User: This antibody Fv is designed against ferredoxin.

The target sequence is: MTKYKVTYDRDGCISAAACVAVNAKWWVLDAADGRANLLNAEKNPETGLFEVIIGEGELAAMKAAAEVCPVLIIHIYNAETGEQVF

The starting design is: VH: QVHLVQSGSELKKPGASVKVSCKASGYTLTISSLKWVRQAPGQGLEWMGWIFPVNGNPAYAQGFTGRFVFSLDTSVDTAFLEISSLKTEDTGIYYCATWVPIRDPDDPDRYIAVEVWGRGTLVTVSS VL: QSVLTQPPSASGTPGQSVNISCSGSSSNSDRLQAYWYQQLPGTAPKLLIYRSTSRHSGVPDRFSGSKSDTSASLAISGLRSEDEADYYCATIDSSRKRYLFGGGTKLTVL

How does it sit on the target?

Expert: The structures and binding effects discussed here are computed predictions, not experimental findings. H: and L: mark the antibody's heavy and light chains, residues without a prefix are ferredoxin's, and each chain is numbered sequentially.

The heavy chain lies over the target's I14 to A17 loop, with H:S32 and H:S33 hydrogen bonding to its backbone and H:W50, H:F52 and H:W99 packed against it. The light chain meets the stretch from E67 to L72 through L:Q33, L:Y35, L:Y50 and L:R51.

User: Is H:I31->G likely to be harmful to binding?

Expert: No, it is predicted to be beneficial, and this becomes the working design. The CDR-H1 isoleucine rests against A17 and L29, whereas glycine only grazes them and S15. The contacts do not explain why giving up that packing helps.

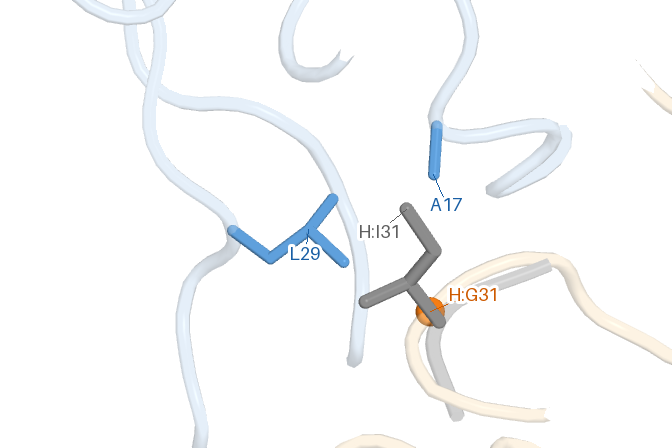
H:I31->G beside A17 and L29, with the old side chain in gray, the new residue in orange and target residues in blue. Throughout, dashed lines are the polar contacts of just the one model drawn; the text goes by what most predictions agree on, which may be fewer bonds.

User: If we make L:K97->R + L:R98->A, do we lose affinity?

Expert: No, we gain predicted affinity, and both mutations are kept. In CDR-L3, L:K97 sits near the like charge of R35. Arginine shares that drawback, but packs against R35 and hydrogen bonds to S15 and the D33 backbone. Position L:98 has no lasting target contact before or after. Arginine's broader hydrogen-bonding group may help, as may shedding a positive charge, but this step cannot separate the mutations.

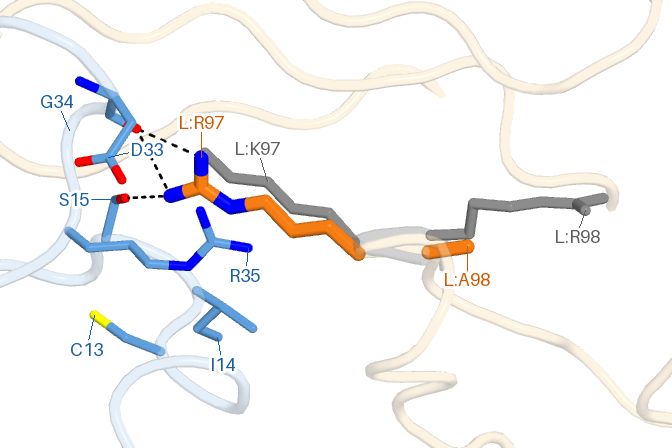
L:K97->R + L:R98->A, with target residues including S15, D33 and R35.

User: If the working design acquires H:N55->W, which direction would binding move?

Expert: Downward, the prediction says, so asparagine stays. From CDR-H2 it hydrogen bonds to the backbone of A31 and A32. Tryptophan keeps the A32 bond and leans on D33, but the A31 bond goes, as does the packing of H:S32 against A16. A small amide seems a better match for this loop.

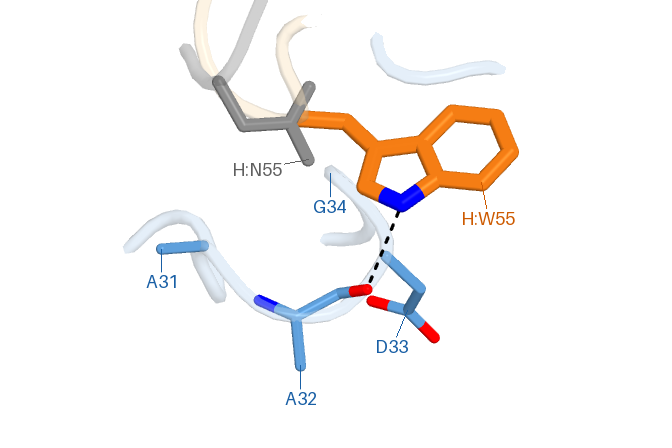
H:N55->W beside the target's A31 to G34.

User: Is H:S33->F likely to harm binding?

Expert: Yes, it is predicted to be very harmful and is dropped. The serine nestles against S15, bonds with it backbone to backbone, and also hydrogen bonds to the I14 backbone. The phenylalanine variant cannot be placed reliably on the target. Its ring cannot replace the hydroxyl's bonding and probably has no room here.

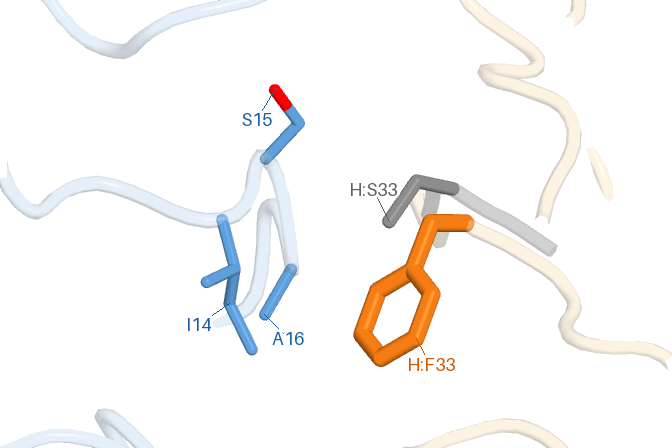
H:S33->F with I14, S15 and A16.

User: If we make L:Y35->T, do we lose affinity?

Expert: Yes, predicted affinity falls sharply, so tyrosine remains. This CDR-L1 residue hydrogen bonds to the P70 backbone. With threonine, no dependable binding arrangement emerges. It also carries a hydroxyl, but is presumably too short to span the gap.

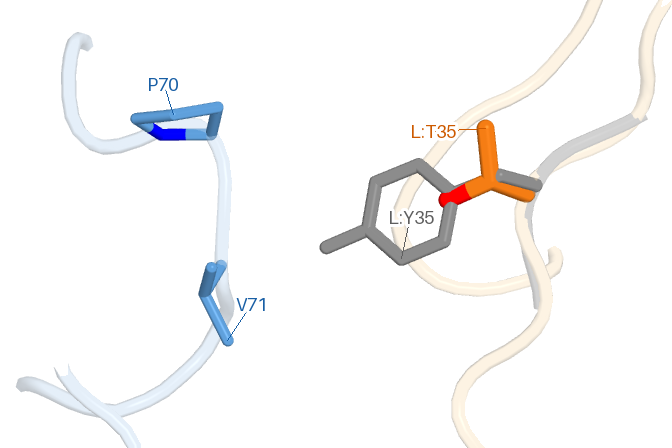
L:Y35->T laid onto the earlier design's pose, near P70 and V71.

User: Suppose the working design acquires L:S94->V. Which way would binding move?

Expert: Upward, by the prediction, and the mutation is carried forward. Serine only brushes D11 and G12, while valine packs against them. Its branched, nonpolar side chain plausibly covers the surface that the target's glycine leaves open. Elsewhere in CDR-L3, L:I92 gains packing with V71, and L:R97 trades its S15 hydrogen bond for one to the C13 backbone.

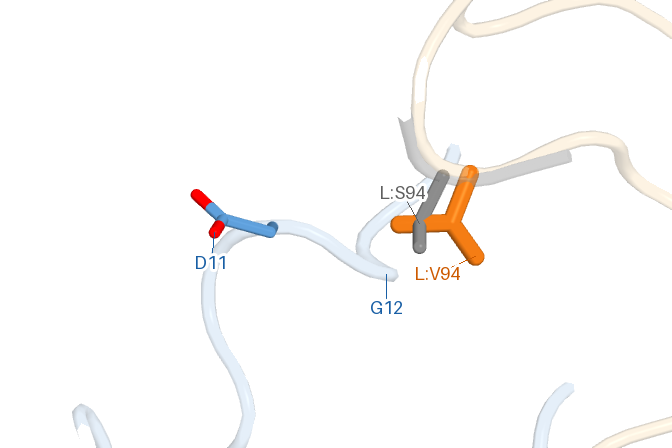
L:S94->V beside D11 and G12.

User: Is L:Y35->W + L:I92->Y likely to be harmful?

Expert: Yes, a large loss of binding is predicted, and neither is kept. L:Y35 bonds to the P70 backbone and L:I92 fits against I14 and V71, but the variant's position on the target is too uncertain to assign contacts. Enlarging both residues may crowd the interface, though this step alone cannot apportion the blame.

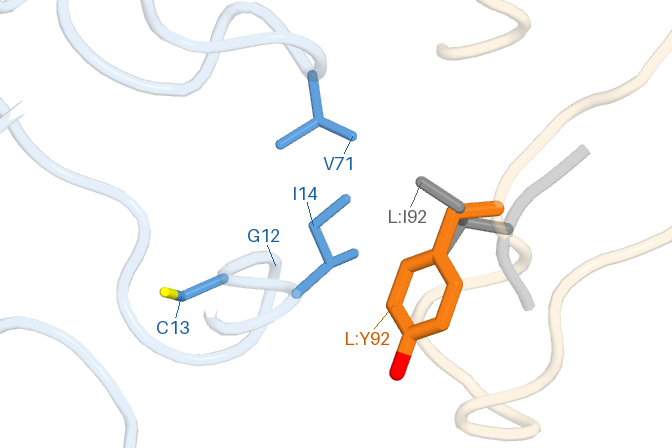
The L:I92->Y mutation with G12, C13, I14 and V71.

User: If we make L:Y35->W alone, do we lose affinity?

Expert: Yes, computed affinity falls, and the working design stands. Tryptophan packs against V71 and L:R97 regains its S15 bond, but the bond to P70 is gone. Together with the threonine result, this suggests that the site needs both tyrosine's reach and its hydroxyl. The loss is smaller than for the pair, so L:I92->Y probably adds harm there.

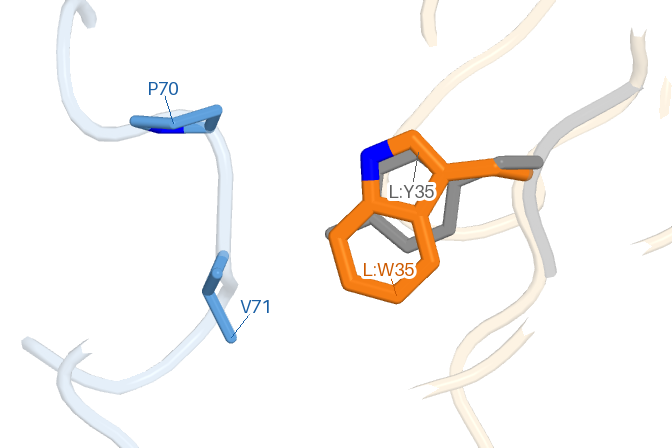
L:Y35->W beside P70 and V71.

User: If the working design takes on H:I112->V + H:A113->N, where would binding go?

Expert: Steeply downward in the prediction, so the pair is discarded. In CDR-H3, position H:112 hardly reaches V68 with either residue. H:A113 packs against V68, and asparagine replaces that contact with a hydrogen bond to its backbone. Meanwhile L:V94 loses its packing with G12, and L:R97 its bond to C13. Fitting the larger polar group may shift the whole Fv, although neither mutation is tested alone. A new hydrogen bond does not guarantee a better interface.

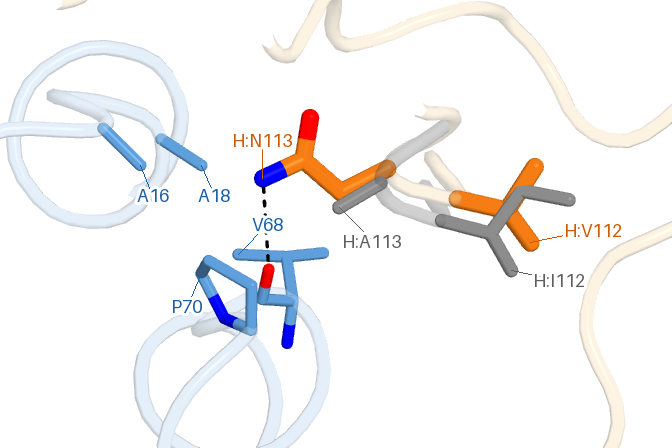
H:I112->V + H:A113->N with A16, A18, V68 and P70.

User: Is H:V114->I likely to be harmful to binding?

Expert: No, it is predicted to be neutral, and valine stays. Neither side chain makes a consistent contact with the target, so the extra carbon presumably has little to act on.

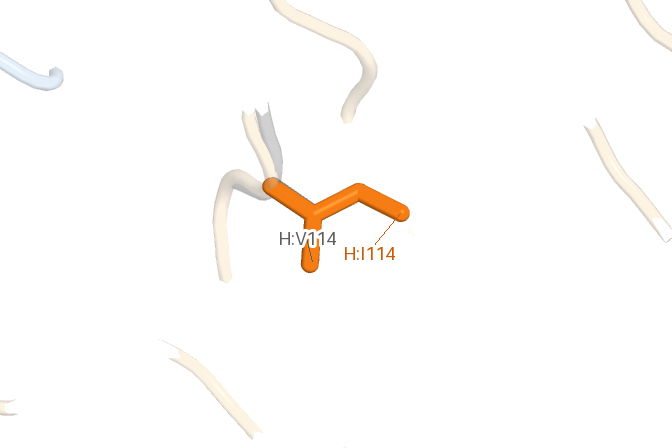
H:V114->I, with no target residue near enough to draw.

User: If we make H:G31->F + L:R31->K, do we lose affinity?

Expert: No, predicted affinity is roughly kept, but without a gain the pair is not adopted. Phenylalanine restores packing against A17 and L29. However, the working design's salt bridge from L:R31 to D9 disappears with lysine, H:S32 loses its packing with A16, and H:N55 loses its A32 bond. Gains and losses may cancel, or both positions may be tolerant. Either way, the earlier benefit of glycine does not establish that H:31 must be small.

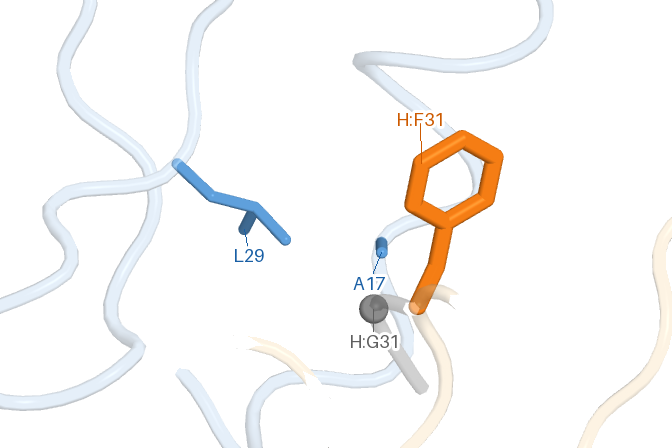
The H:G31->F mutation beside A17 and L29.

User: With H:P101->A added to the working design, which direction would binding move?

Expert: Probably nowhere, as the prediction stays flat, and proline is retained. Both residues pack against A18, which suggests that a small nonpolar contact is enough and the proline ring is dispensable.

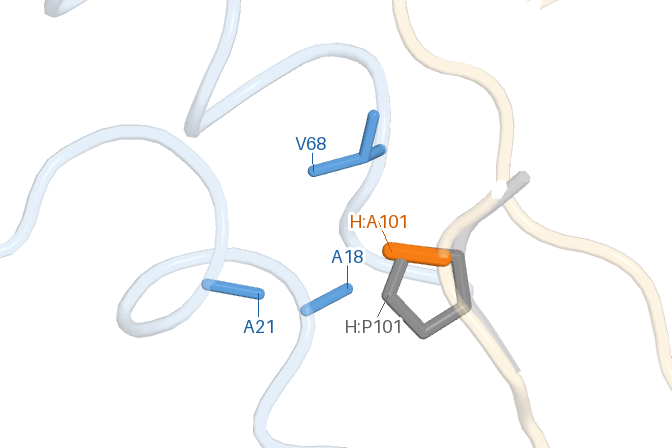
H:P101->A with A18, A21 and V68.

User: Is L:R51->Q likely to hurt binding?

Expert: Yes, the predicted harm is severe, so arginine stays. From CDR-L2 it lies along P70, V71 and L72 and hydrogen bonds to the backbone of E67 and C69. Glutamine yields no trustworthy model of the complex. Being shorter and uncharged, it probably cannot both cover that surface and reach those backbone oxygens.

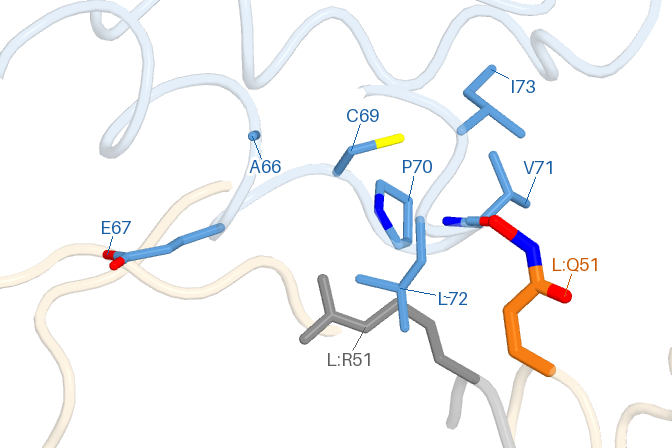
L:R51->Q with target residues including E67, C69, P70, V71 and L72.

User: If we make L:N28->S, do we lose affinity?

Expert: No, affinity is expected to stay about level, and the working design is unchanged. Neither residue at this CDR-L1 position engages the target steadily, which fits a neutral result.

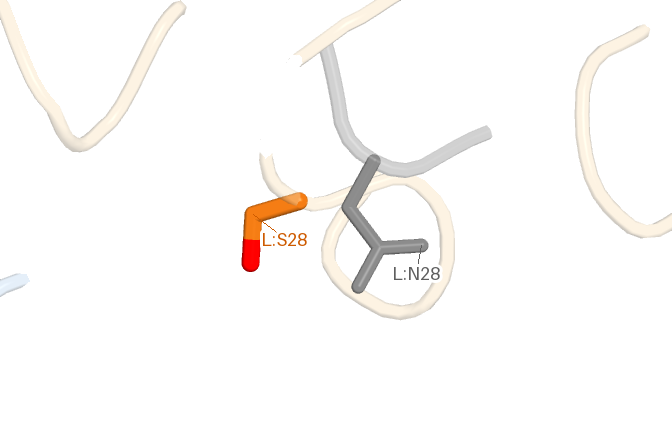
L:N28->S, with no target residue within drawing range.

User: Suppose the working design acquires L:R31->N + L:R51->F. Which way would binding move?

Expert: Far downward, according to the prediction, and both are left out. The mutations remove the arginine that pairs with D9 and the one that bonds to E67 and C69, and the variant has no convincing placement from which to read new contacts. Phenylalanine cannot donate those hydrogen bonds. The earlier steps at both positions make L:51 the likelier cause, though this pair does not isolate it.

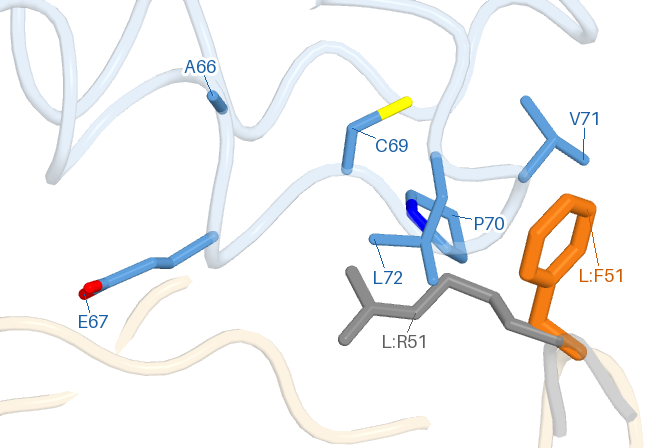
The L:R51->F mutation with A66, E67 and C69 to L72.

User: Which design comes out best overall?

Expert: The one carrying H:I31->G + L:K97->R + L:R98->A + L:S94->V. It is predicted to bind far better than the start, with moderate confidence in its modelled interface.

Its sequence is: VH: QVHLVQSGSELKKPGASVKVSCKASGYTLTGSSLKWVRQAPGQGLEWMGWIFPVNGNPAYAQGFTGRFVFSLDTSVDTAFLEISSLKTEDTGIYYCATWVPIRDPDDPDRYIAVEVWGRGTLVTVSS VL: QSVLTQPPSASGTPGQSVNISCSGSSSNSDRLQAYWYQQLPGTAPKLLIYRSTSRHSGVPDRFSGSKSDTSASLAISGLRSEDEADYYCATIDVSRRAYLFGGGTKLTVL

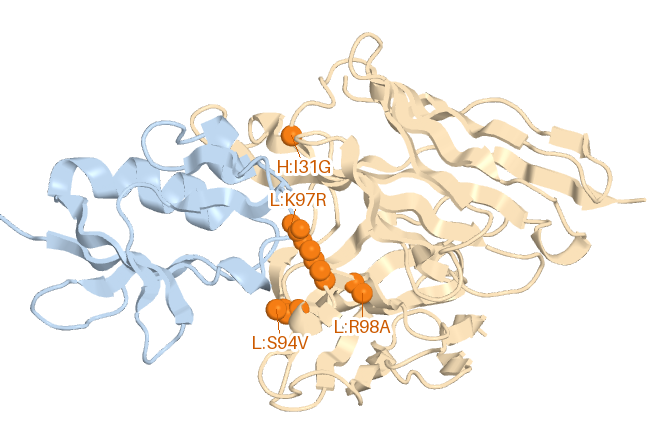
The whole final complex, with ferredoxin in pale blue, the Fv in pale orange and the side chains that differ from the start as orange spheres.

User: What does this target want from a binder?

Expert: The predictions favor side chains sized to hydrogen bond with ferredoxin's exposed backbone: a small serine at H:33 for I14, asparagine at H:55 for A31 and A32, tyrosine at L:35 for P70, and arginine at L:51 for E67 and C69. Around them, they favor compact nonpolar packing, with valine at L:94 and, on less direct evidence, isoleucine at L:92 and alanine at H:113. Arginine at L:97 with alanine at L:98 is favored as a pair, and glycine over isoleucine at H:31.

Modest swaps at H:101, H:114 and L:28 make little predicted difference. The changes to avoid are bulky rings at H:33 or H:55 and replacements at L:35 or L:51 that give up the reach or chemistry needed to bond with the target's backbone.